The target was a 4Fe-4S ferredoxin-type domain-containing protein from the Terrabacteria group.

Target sequence: MSKTWYPIIDEAECIGCGACLALCQLGVYKASIGKEAPDVVYPVGCVHGCKGCGSLCPASAISYHGDDGSAGIDYSFETYKPELSCPGKPKVAFVCTHNACRSQIAEALGRKLASDVFESYSAGTELRDSINSDAQRLMLESHGIDMAGCGQRSKLVADIPAPDVVVFMGCEVRCPNVPSEYSEDWGIADPTGKGDGEFLEVIEEIERRVLMLKERLSR

Starting binder sequence: QKRRRKKMKVKVNFPDIFSPGKGELVEREVTVEYDDDTITIVFPDLGMEFVYDRKKNKLKGRIPINLFVPSKSKMEKVLDRVKEAISQ

A model of the two together, with the target as the first chain:
Amino acid sequence: MSKTWYPIIDEAECIGCGACLALCQLGVYKASIGKEAPDVVYPVGCVHGCKGCGSLCPASAISYHGDDGSAGIDYSFETYKPELSCPGKPKVAFVCTHNACRSQIAEALGRKLASDVFESYSAGTELRDSINSDAQRLMLESHGIDMAGCGQRSKLVADIPAPDVVVFMGCEVRCPNVPSEYSEDWGIADPTGKGDGEFLEVIEEIERRVLMLKERLSR
Amino acid sequence: QKRRRKKMKVKVNFPDIFSPGKGELVEREVTVEYDDDTITIVFPDLGMEFVYDRKKNKLKGRIPINLFVPSKSKMEKVLDRVKEAISQ
């Protein structure tokens, strides 16, 4: 029993590249209908101690049943919530360079989805005359939010209240210095000049991250 | 006798933790502090910290709640890349 060896795919990590299926000559895998990760259909065909598919996996999504840890680390973890000293609701500032696209979307979604937990602001290091026109249009279409009509505009960091939390939308080389007790960099691609599909994916990603931030900051 | 800990920055490949089934690997810069006994790896942009005990072969992470928890195999690849950088 403990010597039975076969791969286990973490479907949450898997990117669907198919490299493991293409590599394995032992019939262990079969393409799955309806999911990106292949099925392990013939685990008994796997060679004990073989890690070829795991070594190839670009997402590191493969582990092995029967691995006694002789070749691996003893891995454990704990989770934590950020500790903030502010009384009441923390102030969250979403920051990108021009405060015209990603950070405006985040401010709007924060106000809609998380105002019971934190106050939402946005700012940049350089001004623009207006919110990105695709962002304005798509936020209205997808979420019913008229960002400009609600008074959102491009602002400098100095124009907002001092934040307790700073969220950078994506720092290419380094994040600007915006003082706060806690900060994150979401690393979100700039959708400016891209098609609506990519724009909507960015909006959905920001929404998920706003909801996760809401849970982290809940007291 | 007090040990001197060395510091460096290392680029590692790590998935976007908010899109686990769709995330491509992205290059991230981690801060590494180390001596003969331990290696500390910090993802400053994610708020994650990992301490590796070199003698016991144990890795313990401290991860913000509700973020994606990286797999053992992912952390093994990160640790291997960090060990390679230390040895250069």

All structures here were computed, and every effect on binding is a prediction drawn from those models rather than a measurement.

Under N57Q, predicted affinity for the target rose sharply. On the binder's fifth strand, N57 had packed against target I73 and made a backbone hydrogen bond with target D74. The longer glutamine kept the bond but gave up the packing. The pose also shifted, bringing binder D16 against target G187 and binder F18 against target D185. The local contacts did not explain so large a gain, which may have come from this repositioning. The mutant became the baseline.

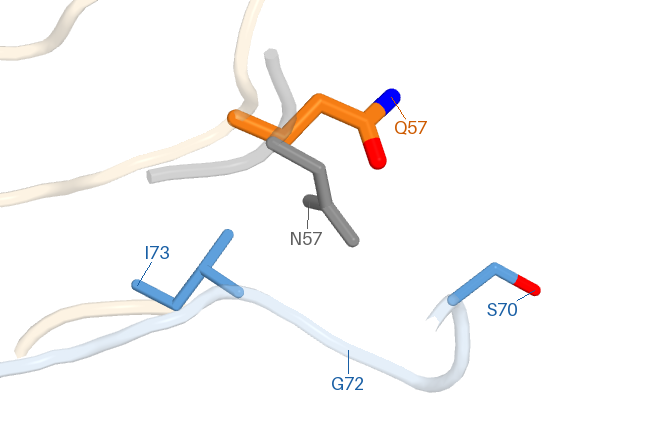
N57Q near target S70, G72 and I73, with the old side chain in gray, the new one in orange and target residues in blue. In every panel, a dashed line is a polar contact in that particular model; the text follows the consensus of the predictions, so the two can differ.

For the L67E mutant, the interface was predicted to bind better. Leucine in this binder loop had rested against target E184 and R216, charged neighbors for a hydrocarbon side chain. Glutamate instead formed salt bridges with R209 and R216 on a target helix. Its negative charge probably suited this arginine-bearing surface better, and L67E joined N57Q in the baseline.

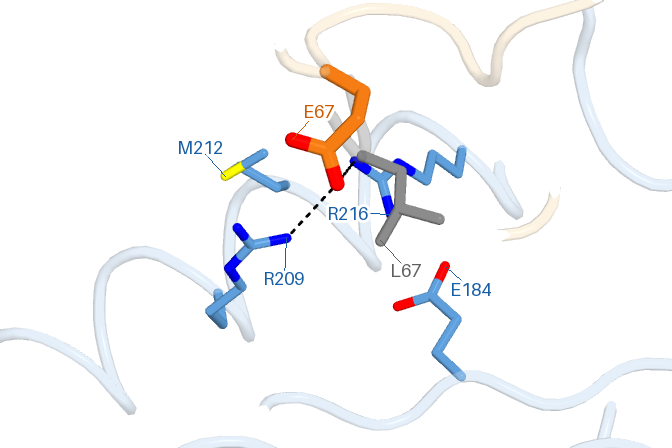
L67E with target E184, R209, M212 and R216.

The modeled interaction between the target and the R62L mutant suffered badly. R62, on the fifth strand, had formed a salt bridge with target E78 and lain against target Y80. Leucine has neither arginine's charge nor its reach, which may have mattered here, but the mutant yielded no reliable pose in which to check. The baseline kept arginine.

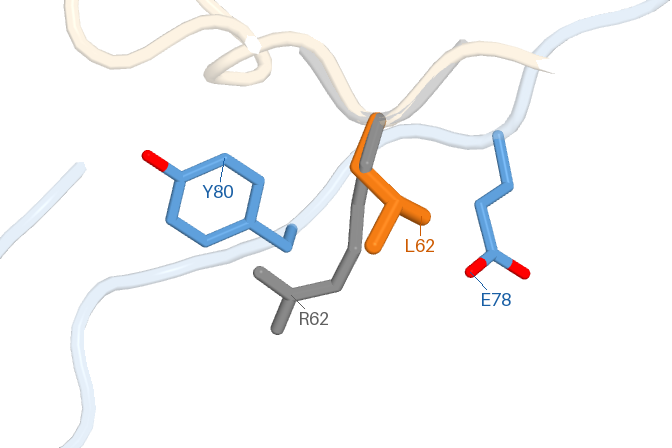
R62L laid onto the earlier design's pose, with target E78 and Y80.

Under I17N, the interface was expected to become weaker. I17, in a binder loop, had only grazed target R209, whereas N17 made a backbone hydrogen bond to it. Next door, however, binder F18 left target W186 and R209 for I188 and E205. Disturbing that aromatic ring plausibly cost more than the new bond returned, and the mutation was dropped.

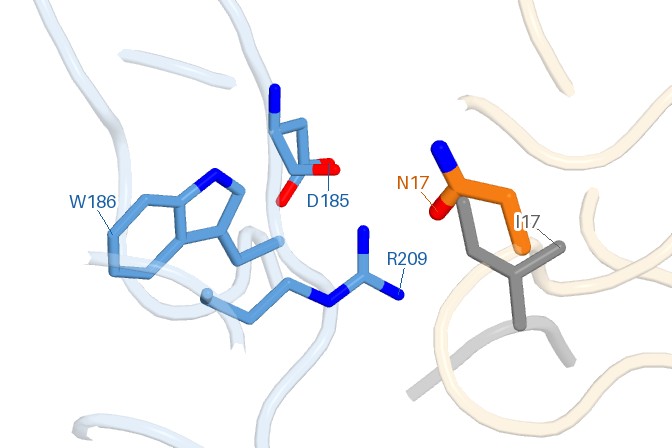
I17N with target D185, W186 and R209.

With I65D, predicted binding weakened greatly. I65, in the loop just after the fifth strand, had packed against target T79, Y80, K81, E215 and R216, spanning a strand end and a helix. Aspartate retained only the backbone bond with Y80 and the packing on K81. The pose moved, and binder F18 and N66 lost packing too. A short, charged side chain seemed a poor replacement for that broad nonpolar contact, so isoleucine stayed.

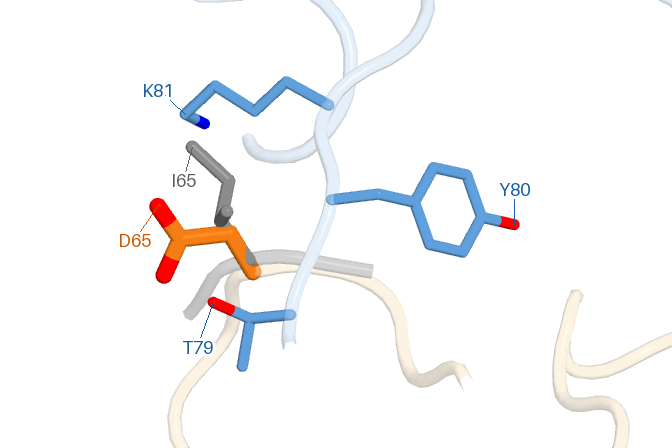
I65D with target T79, Y80 and K81, the old binder laid onto the new pose.

L59K, within the binder's fifth strand, strongly disfavored binding in the prediction. L59 had nestled against target I73 and Y75 while its backbone paired with target D74 and S76. No trustworthy complex emerged for the mutant. A likely reason was that lysine brought a charge to a hydrophobic patch, where it would have to shed water without a suitable partner. The baseline was unchanged.

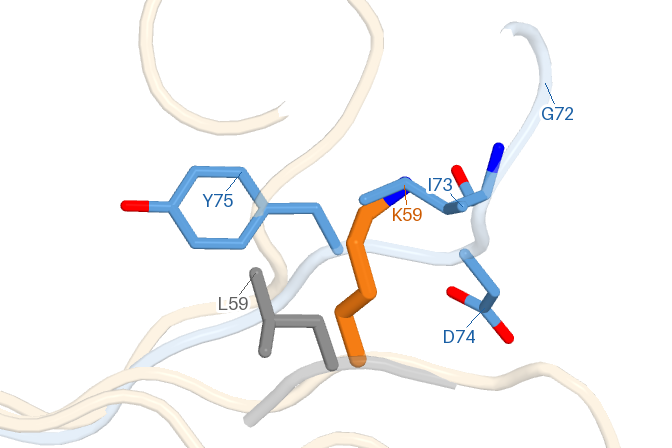
L59K laid onto the earlier design's pose, with target G72, I73, D74 and Y75.

Under K72Y, computed affinity fell steeply. K72, in the binder's first helix, had packed against target G72, I73 and Y75 and hydrogen-bonded to the I73 backbone. Tyrosine still touched I73 and Y75 but lost the bond and the G72 contact. Farther off, binder K60 lost its salt bridge with target E78, and binder I65 lost some packing. The rigid ring apparently could not copy a flexible chain ending in a hydrogen-bond donor, and lysine was kept.

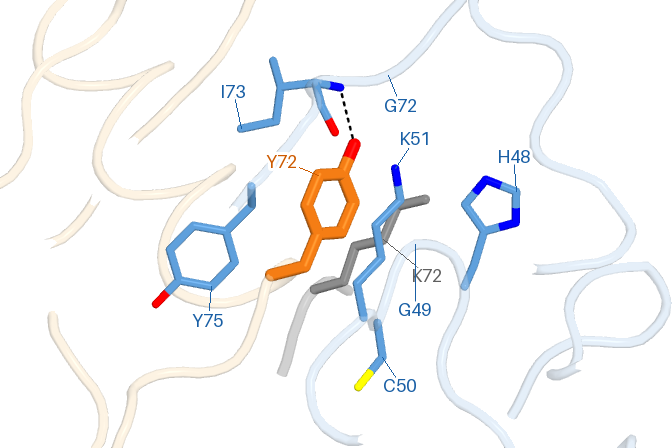
K72Y with target H48, G49, C50, K51, G72, I73 and Y75.

For the L59M mutant, the modeled interface bound about as well as the baseline's. Methionine reproduced leucine's packing on target I73 and Y75 and its backbone bonds with D74 and S76, while binder E76 gained a hydrogen bond to the target I73 backbone. Set beside L59K, this suggested that the position needed hydrophobic character more than one exact shape. With no clear gain, leucine remained.

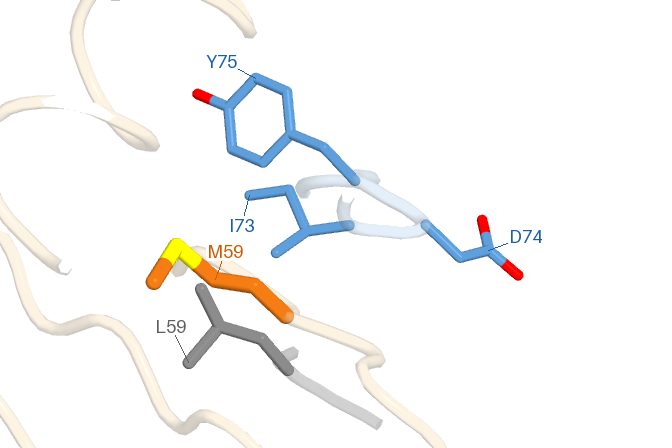
L59M with target I73, D74 and Y75.

The predicted interaction between the target and the K60A mutant suffered severely. K60, on the fifth strand, had lain along target E78 and formed a salt bridge with it. Alanine is too short for such packing and carries no charge, though the mutant could not be placed on the target with confidence. Together with R62L, the result pointed to a need for long, positive side chains around E78. K60A was discarded.

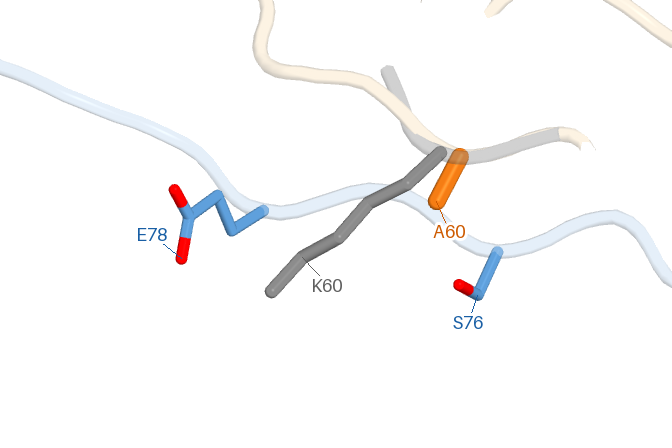
K60A laid onto the earlier design's pose, with target S76 and E78.

Under I65Y, the modeled interface became weaker. Tyrosine preserved isoleucine's backbone bonds to target Y80 and R216 and its packing on T79, K81 and E215. It no longer packed on Y80 or R216, however, and binder N66 lost its hydrogen bond to the backbone of target M212. A large, flat ring probably fitted this spot less snugly than a compact, branched chain. The baseline retained I65.

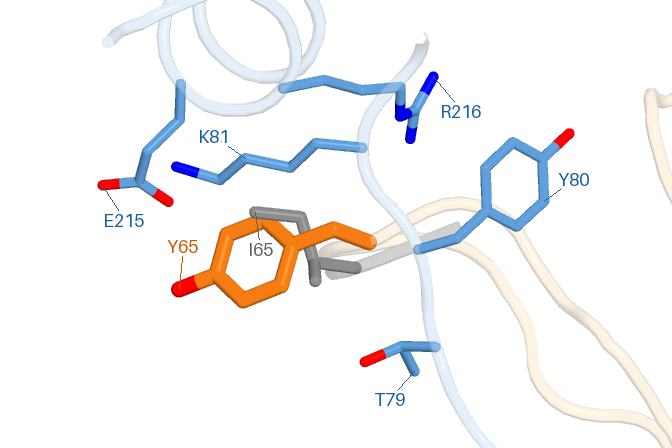
I65Y with target T79, Y80, K81, E215 and R216.

With I65T, binding was predicted to weaken markedly. Threonine branches like isoleucine but is smaller and polar. It kept the backbone bonds and still packed on target Y80, K81 and R216, but no longer on T79 or E215. Binder N66 also lost its packing on target M212 and its hydrogen bonds to E215 and R216. Branching alone seemed insufficient, and nonpolar bulk at position 65 may have helped hold its neighbor in place. This mutation was also set aside.

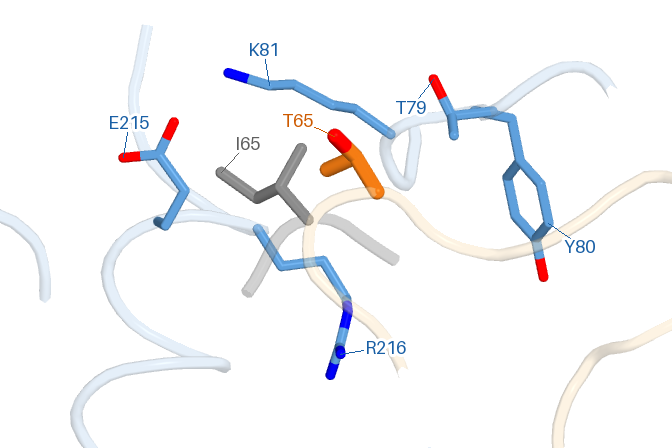
I65T with target T79, Y80, K81, E215 and R216.

G47N, within the binder's fourth strand, favored binding in the prediction. Glycine had offered only a backbone hydrogen bond to target Y80. Asparagine kept it, packed against target Y182, and hydrogen-bonded to both Y182 and the backbone of S183. Binder D45 also no longer sat near the like-charged target D185, although binder I65 lost its packing on Y80. The small amide likely helped by reaching polar groups that glycine could not, and G47N was added to the baseline.

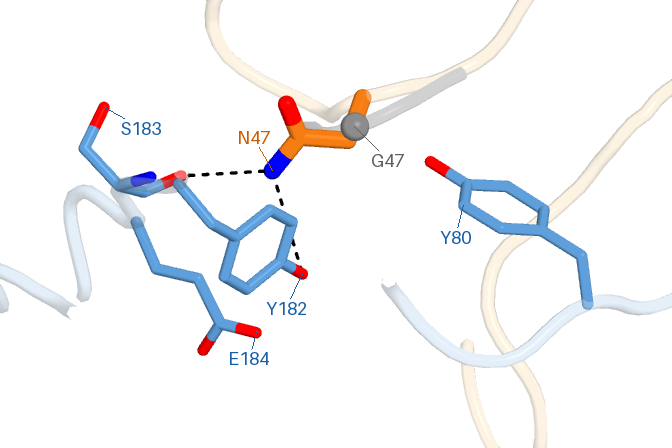
G47N with target Y80, Y182, S183 and E184.

Under E67L, which restored the starting residue, predicted affinity dropped sharply. The salt bridges to target R209 and R216 gave way to simple packing on R216. Binder N47 lost its hydrogen bond to target Y182, and binder N66 lost its bonds to target M212 and R216. A new salt bridge between binder R28 and target D185 did not make up the difference. The reversal supported the value of a negative charge at position 67, and glutamate stayed.

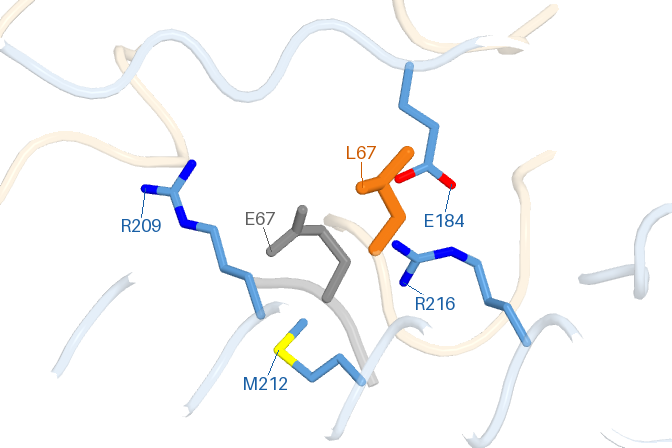
E67L with target E184, R209, M212 and R216.

For the K58R mutant, the interface was expected to bind much as before. K58, on the fifth strand, had packed against target D74, and arginine did the same while adding a salt bridge. Lysine was already positive, so the exchange may have added little electrostatic attraction, a reminder that a new contact need not mean tighter predicted binding. The baseline kept lysine.

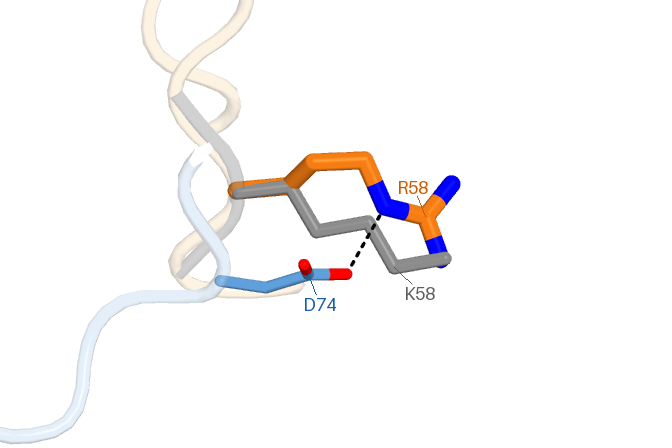
K58R with target D74, the old binder laid onto the new pose.

The computed interaction between the target and the I65D mutant, now built on the baseline carrying G47N, suffered heavily. Aspartate formed a salt bridge with target K81 but sat near the like-charged E215, and isoleucine's packing on E215 and R216 was gone. The pose shifted, and binder N66 lost its M212 packing and its side-chain hydrogen bonds to target E215 and R216. Even with a charge partner, aspartate seemed unable to replace nonpolar bulk, so I65 was retained.

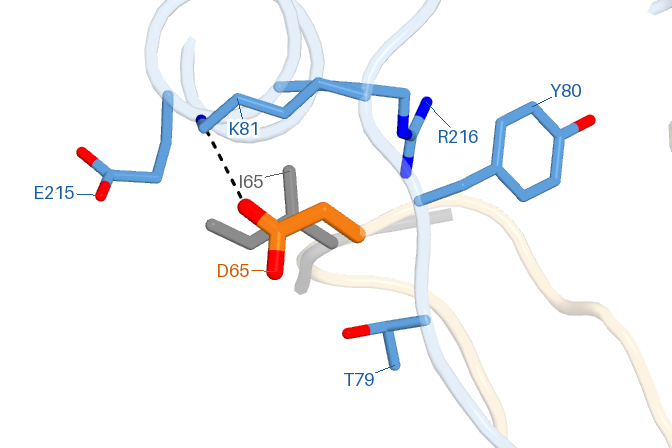
I65D with target T79, Y80, K81, E215 and R216.

Under I17N, also retried on this baseline, the predicted interface became weaker. This time isoleucine held the backbone hydrogen bond to target R209, and asparagine only brushed that residue. Binder F18 again moved from target W186 and R209 to I188 and E205. Since the bond had been gained in the earlier attempt and lost in this one, the displacement of F18 was the more consistent explanation. Isoleucine stayed.

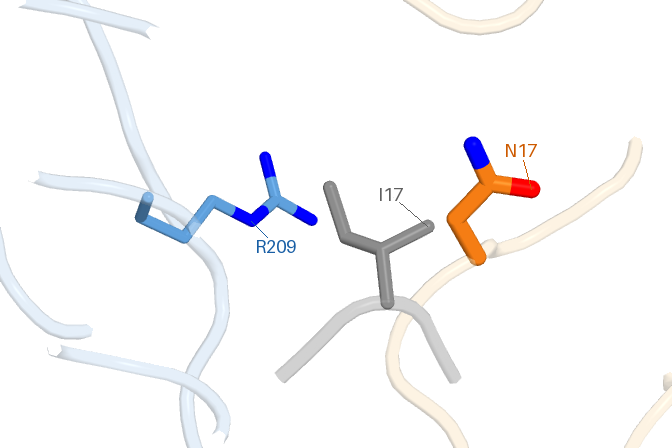
I17N with target R209.

With S19A, modeled binding held roughly steady. Neither serine nor alanine at this binder loop position made a lasting contact with the target, so the hydroxyl appeared dispensable. Elsewhere, binder E76, L79 and D80 picked up contacts with target S70, without a clear net benefit. The mutation was not carried forward.

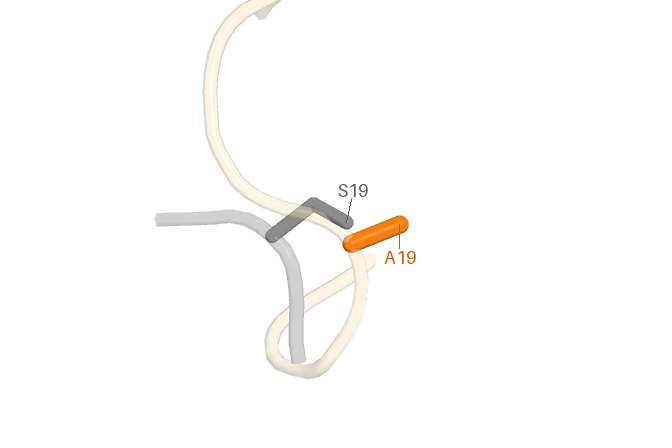
S19A, with no target residue close enough to be drawn.

The best design overall was N57Q+L67E+G47N, which had a confidently modeled interface and was predicted to bind far better than the starting binder.

Final binder sequence: QKRRRKKMKVKVNFPDIFSPGKGELVEREVTVEYDDDTITIVFPDLNMEFVYDRKKQKLKGRIPINEFVPSKSKMEKVLDRVKEAISQ

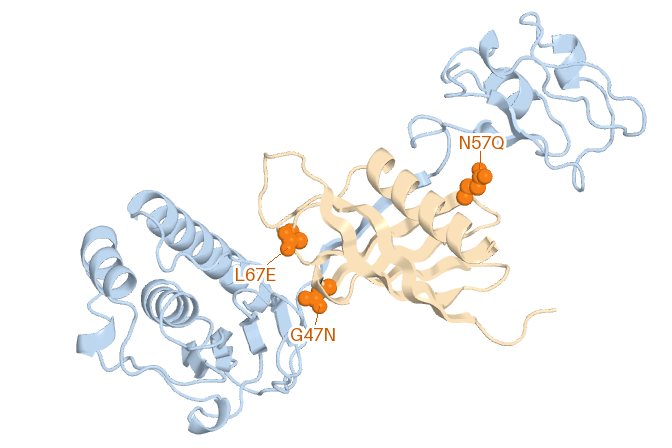
The whole final complex, with the target in pale blue, the binder in pale orange and the side chains that differ from the start as orange spheres.

For this target, the predictions favored a binder whose fifth strand paired backbone to backbone with target D74 through Y80, with side chains matched to each patch along the way. Target I73 and Y75 suited a hydrophobic leucine or methionine at binder position 59, along with binder K72 reaching the I73 backbone. Target E78 called for long, positive residues at binder positions 60 and 62. At the strand's end, isoleucine was preferred at binder position 65, beside N66, which hydrogen-bonded to the target helix, and an acidic residue at 67 that met target R209 and R216. A small amide at binder position 47 engaged target Y182 and S183, while binder I17 seemed to keep F18 against target W186 and R209. Glutamine was favored over asparagine at binder position 57, for reasons the contacts left unclear.

The models tolerated arginine at binder position 58 and alanine at 19. They argued against putting a charge at 59, removing the charge at 60, 62 or 67, placing tyrosine at 72 or asparagine at 17, and replacing I65 with a small polar, acidic or bulky aromatic side chain.